Designing a minibinder against a Streptomyces HxlR family transcriptional regulator

Target sequence: MVHRRHDPDVCGVTAAIAVIEGKWKTTLLWLLESGPHRPAELRRRVPGLSEKVLTGALREMEADGLVHREVHDVLPPKTVYSLTAFGRELSEALAPLSDWGHRRLERLAEAVPPAS

Starting binder sequence: SKEEIKEEIKRLFYELAKARYKEDDSELSDKIEEELKELAKKYFKDKKNVEKFKDLLDSPEDFLDLFKNFDEYMDFFLNILELLFEEAKKSEQ

All structures here are modeled, and every binding outcome is a prediction drawn from them rather than a measurement.

Trial 1. Binding with Ser59 to Trp, in the binder's third helix, is predicted to worsen. The serine hydrogen-bonds to the backbone of the target's Pro77, whereas the tryptophan variant cannot be placed reliably on the target. A large ring probably does not fit so close to the target backbone. The starting sequence remains the working design.

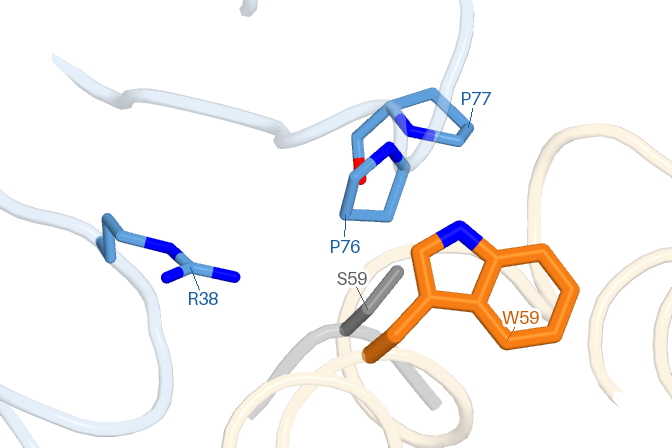
Ser59 to Trp near the target's Arg38, Pro76 and Pro77, with the old side chain gray, the new one orange and target residues blue. Dashes in these pictures mark polar contacts in a single prediction; the description keeps to bonds found in a majority of the models.

Trial 2. Under Phe63 to Tyr, also in helix 3, predicted affinity holds steady. Both rings rest against the target's Val71, Pro77 and Lys78, and the added hydroxyl finds no hydrogen-bond partner there. Phe63 stays.

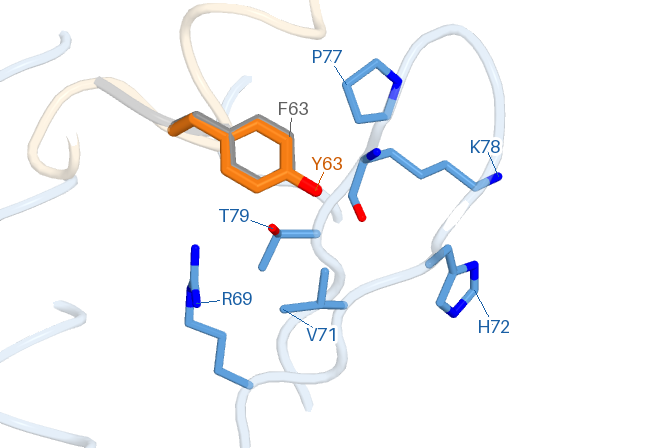
Phe63 to Tyr beside the target's Val71, Pro77 and Lys78.

Trial 3. The substitution Leu83 to Lys, in helix 4, leaves the modeled complex about as stable as before. Either residue touches the target's Leu75, presumably because lysine's hydrocarbon stem can stand in for leucine. The change is not kept.

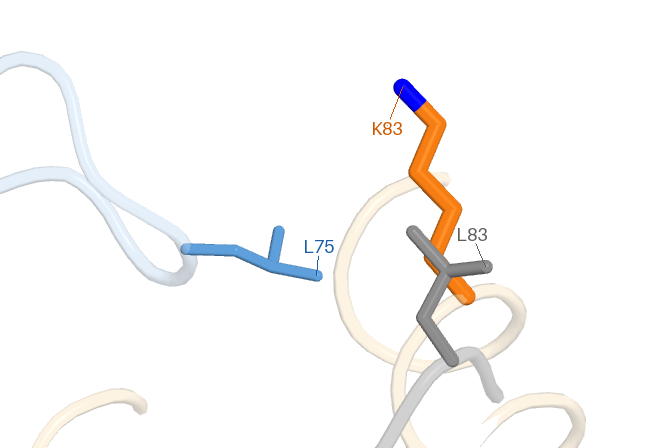
Leu83 to Lys beside the target's Leu75.

Trial 4. Together, Arg20 to Asn in helix 1 and Phe63 to Thr barely move predicted binding. Asn20 still touches the target's Glu51 but cannot form arginine's salt bridge, and Thr63 keeps the target's Pro77 and Lys78 while losing Val71. New contacts elsewhere may compensate, including a hydrogen bond from the binder's Asp62 to the backbone of the target's Ala40. Neither substitution is kept.

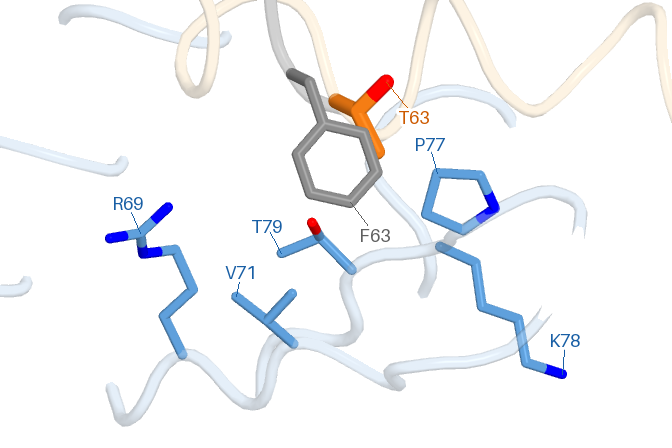
Phe63 to Thr near the target's Val71, Pro77 and Lys78.

Trial 5. All told, the Glu61 to Ile variant is predicted to bind more strongly. In helix 3, the glutamate forms a salt bridge with the target's Arg43 but also lies near the target's Glu51, a like charge. Isoleucine gives up the bridge and sits against the target's Ala40 and Glu51. Replacing that repulsion with nonpolar contact apparently outweighs the lost ion pair. Ile61 enters the working design.

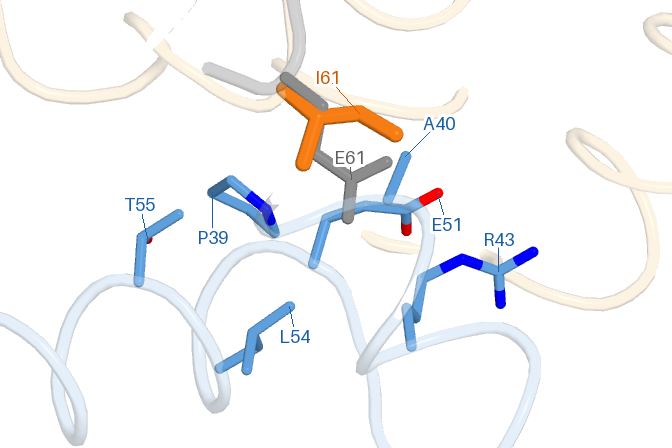
Glu61 to Ile among the target's Pro39, Ala40, Arg43 and Glu51.

Trial 6. The model suggests that Ile32 to Leu, in helix 2, leaves affinity higher than before. Neither residue makes lasting contact with the target, and small shifts elsewhere offer no clear explanation. Leucine generally suits helices better than isoleucine, so the benefit may arise within the binder. Leu32 is carried forward.

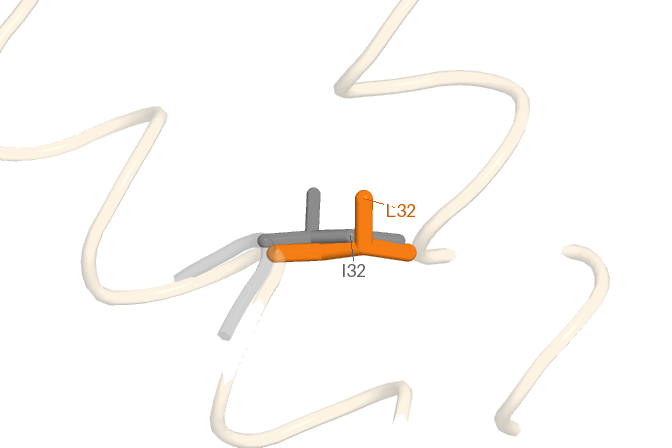
Ile32 to Leu, with no target residue close enough to show.

Trial 7. Binding with two loop substitutions, Asp24 to Pro and Leu64 to Lys, is predicted to worsen greatly. Asp24 hydrogen-bonds to the target's Ser50 and the backbone of Lys52, while Leu64 lies against the target's Glu51 and Lys52. Both replacements lose these contacts, and the binder's Tyr21 also loses its backbone hydrogen bond to that lysine. Proline may distort its loop, and Lys64 may be repelled by the target's Lys52, but their effects cannot be separated. Both are discarded.

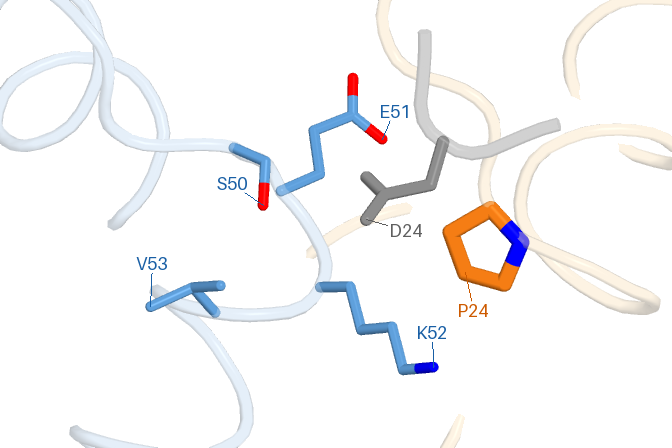
Asp24 to Pro near the target's Ser50, Glu51 and Lys52.

Trial 8. Under Asp55 to Gly, in helix 3, predicted affinity goes down. The aspartate pairs with the target's Arg38, whereas glycine only grazes that arginine and the target's Pro76. The lost salt bridge is the likely cost, and glycine may also loosen the helix. Asp55 stays.

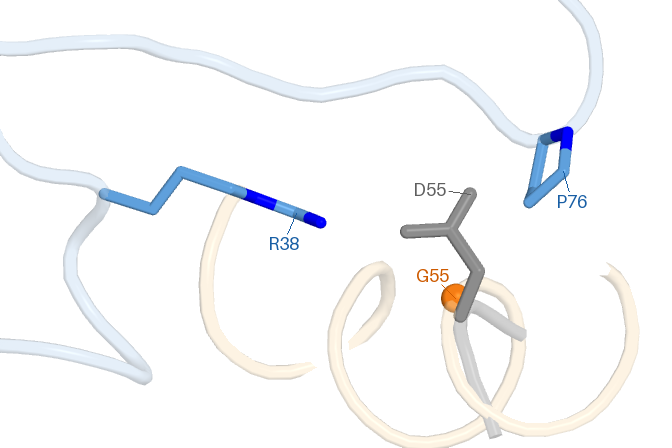
Asp55 to Gly beside the target's Arg38 and Pro76.

Trial 9. Combining Ala17 to Val in helix 1 with Leu66 to Asp, in the loop after helix 3, greatly stabilizes the modeled complex. Position 17 has no lasting target contact in either form. Leu66 has none either, but Asp66 forms salt bridges with the target's Arg59 and Arg69. Placing a carboxylate by two arginines is the plausible source of the gain, although neither substitution is tested alone. Both join the working design.

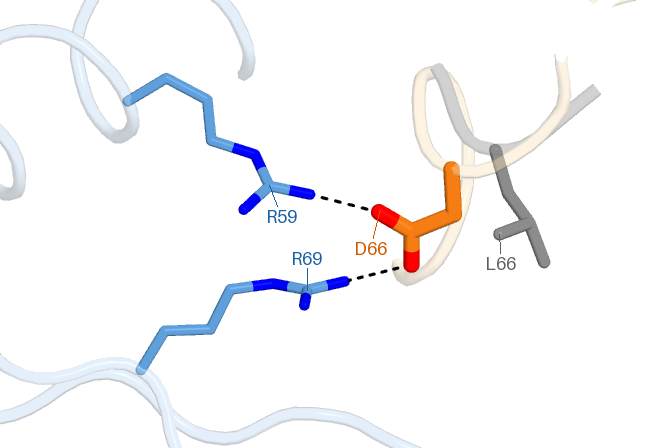
Leu66 to Asp beside the target's Arg59 and Arg69.

Trial 10. In helix 4, Tyr73 to Leu with Leu83 to Gln pushes predicted binding downward. Position 73 has no steady hold on the target either way, and Gln83 still meets the target's Leu75. Elsewhere, the binder's Asp30 loses its salt bridge to the target's Arg43. Since lysine is tolerated at 83, losing Tyr73 may be disturbing the binder's own packing, but this is uncertain. Neither is kept.

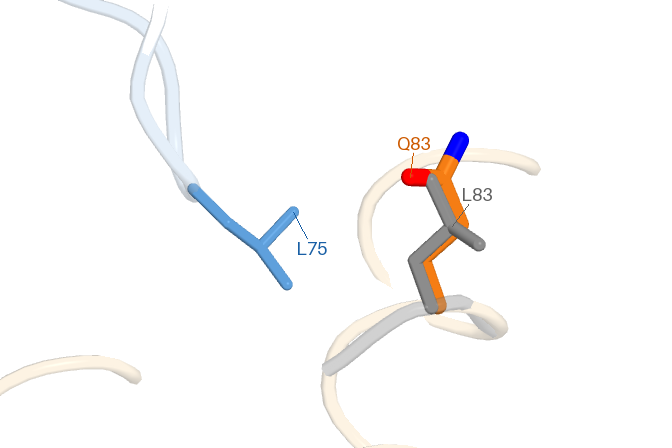
Leu83 to Gln beside the target's Leu75.

Trial 11. The Asp24 to Gly variant is predicted to bind about the same. In the current working design Asp24 no longer holds the target steadily, and neither does glycine, so there seems little to lose locally. The binder's Asp65 loses its salt bridge to the target's Arg59 without evident cost. Asp24 stays.

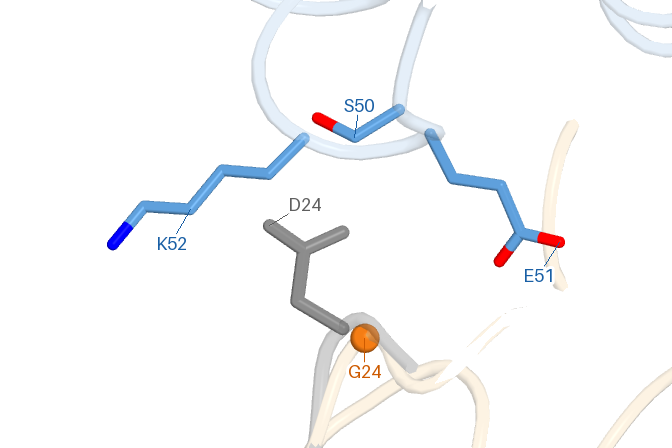
Asp24 to Gly near the target's Ser50, Glu51 and Lys52.

Trial 12. The model suggests that Phe63 to Leu, with Leu84 to Phe in helix 4, leaves affinity lower than before. Phe63 spans the target's Val71, Pro77, Lys78 and Thr79, while leucine reaches only Pro77. Either residue at 84 merely brushes the target's Leu75. Reduced coverage at 63 could explain the decline, but the smaller threonine was tolerated in trial 4, so Phe84 may contribute. Both are discarded.

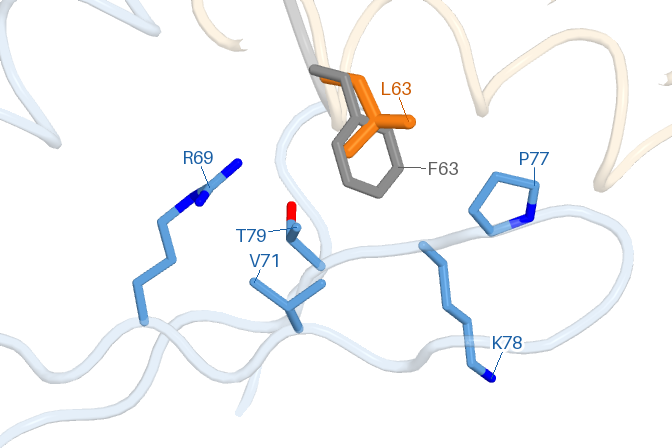
Phe63 to Leu near the target's Val71, Pro77, Lys78 and Thr79.

Trial 13. Binding with Glu27 to Lys in helix 2 and Glu87 to Leu in helix 4 is predicted to hold. Position 27 has no lasting target contact with either charge. Leu87, like the glutamate, only skims the target's Leu75, probably too lightly for its hydrophobicity to help. Neither is kept.

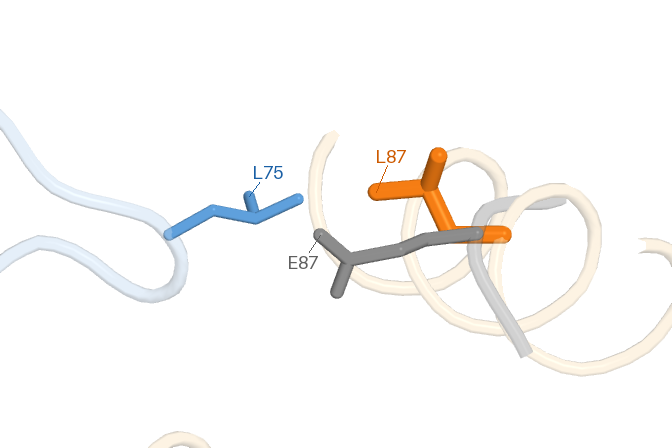
Glu87 to Leu near the target's Leu75.

Trial 14. Under Lys45 to Arg, predicted affinity holds steady. This loop position keeps its positive charge and engages the target in neither form. Lys45 stays.

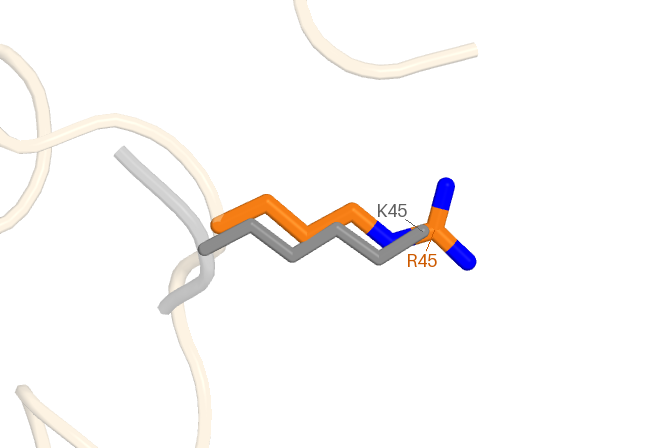
Lys45 to Arg, with no target residue close enough to show.

Trial 15. The helix 1 pair Glu7 to Ser and Glu15 to Gln leaves the modeled complex essentially unchanged. Two negative charges disappear, but neither position has a steady target partner before or after. The working design stands.

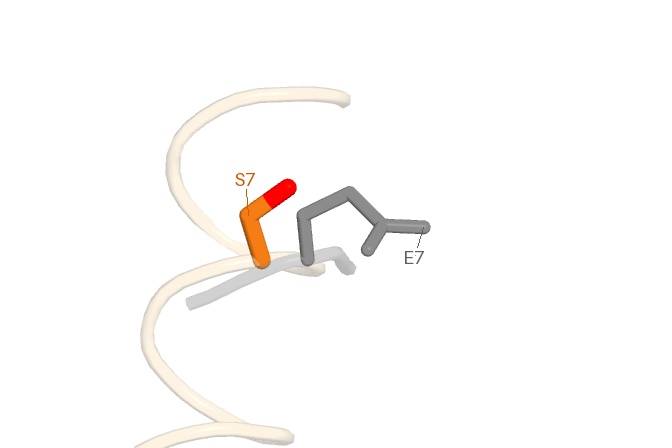
Glu7 to Ser, with no target residue near enough to draw.

Trial 16. Asp24 to Met, together with Phe76 to Tyr in helix 4, pushes predicted binding neither way. Met24 finds no lasting contact, and Tyr76 rests on the target's Pro77 as phenylalanine does. Aromatic rings pack well against proline, and the hydroxyl appears to add nothing. Neither is kept.

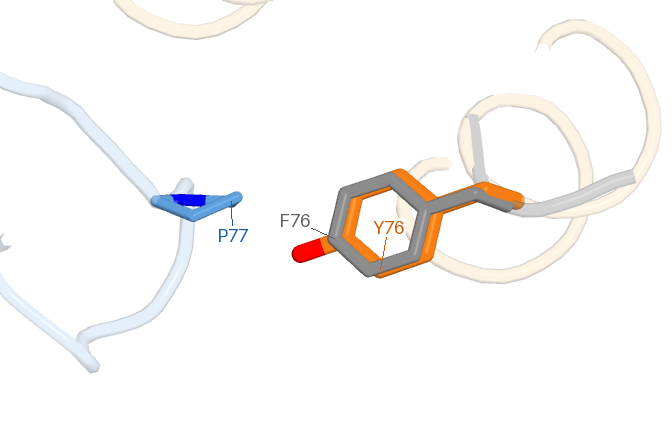
Phe76 to Tyr beside the target's Pro77.

Trial 17. All told, the variant with Asp24 to Asn and Glu33 to Gln is predicted to bind much as before. Asn24 gains a contact with the target's Lys52, while position 33, in helix 2, loses a faint one with the target's Arg44. Neither acid has a salt bridge to the target at this stage, which may explain why amides serve equally well. Neither is kept.

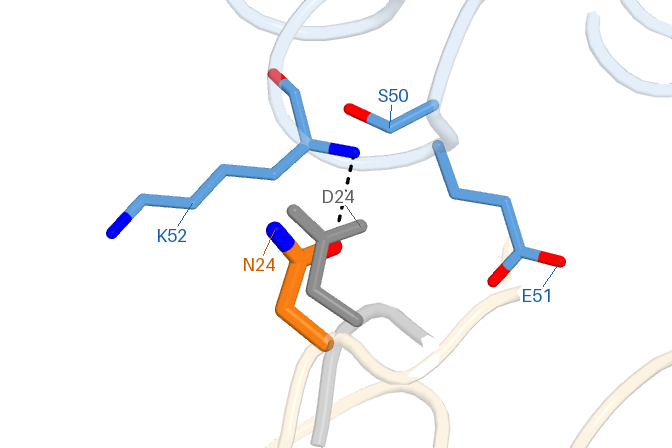
Asp24 to Asn near the target's Ser50, Glu51 and Lys52.

Trial 18. The model suggests that Arg20 to Phe with Leu64 to Phe leaves affinity lower than before. Phe20 touches the target's Glu51 but forfeits the salt bridge. Leu64 fits against the target's Glu51, Lys52 and Thr55, whereas Phe64 retains only Lys52. The same bridge was lost without net harm in trial 4, which points tentatively to poor fit of one or both rings. Both are discarded.

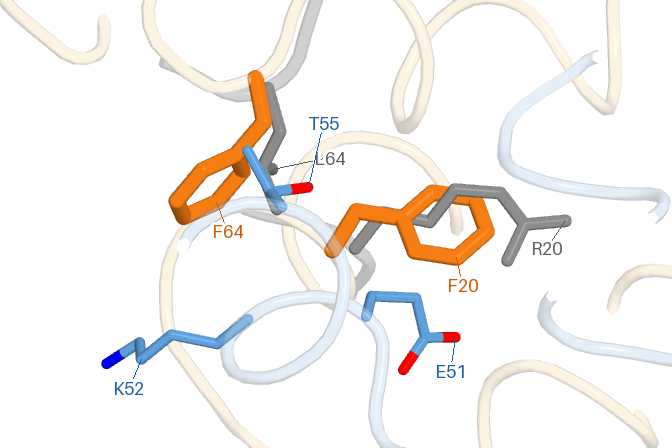
Leu64 to Phe and Arg20 to Phe near the target's Glu51, Lys52 and Thr55.

The best design is the one reached in trial 9, carrying Ala17 to Val, Ile32 to Leu, Glu61 to Ile and Leu66 to Asp. Its interface is modeled with confidence, and it is predicted to bind far better than the starting design.

Final binder sequence: SKEEIKEEIKRLFYELVKARYKEDDSELSDKLEEELKELAKKYFKDKKNVEKFKDLLDSPIDFLDDFKNFDEYMDFFLNILELLFEEAKKSEQ

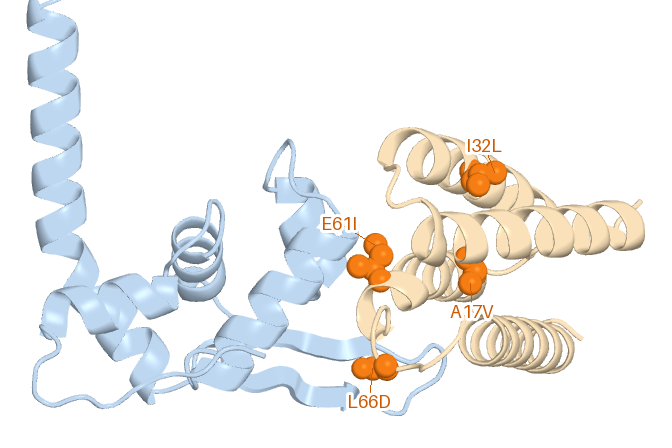
The final complex, with the target pale blue, the binder pale orange and side chains that differ from the start as orange spheres.

The predictions favor a binder that meets this target's arginines with acids, chiefly from helix 3 and the following loop. The binder's Asp55 and Asp62 pair with the target's Arg38, Asp58 with Arg44, Asp65 with Arg59, and Asp66 with Arg59 and Arg69, while Asp30 in helix 2 reaches Arg43. Of these, only Asp55 is tested alone. Position 61 is the exception: beside the target's Glu51, nonpolar isoleucine is favored over an acid.

Around these charges, the modeled interface uses a small hydrogen-bonding serine at binder position 59, phenylalanine or tyrosine at 63, and leucine at 64. The binder's Leu56, Phe76, Ile80 and Leu83 cover the target's loop from Leu75 to Pro77. Leu32 is favored without steady target contact, and Val17 accompanies the largest gain. The predictions argue against tryptophan at 59 and glycine at 55 and, with less certainty because they come in pairs, against proline at 24, lysine or phenylalanine at 64, and the other substitutions of trials 10, 12 and 18.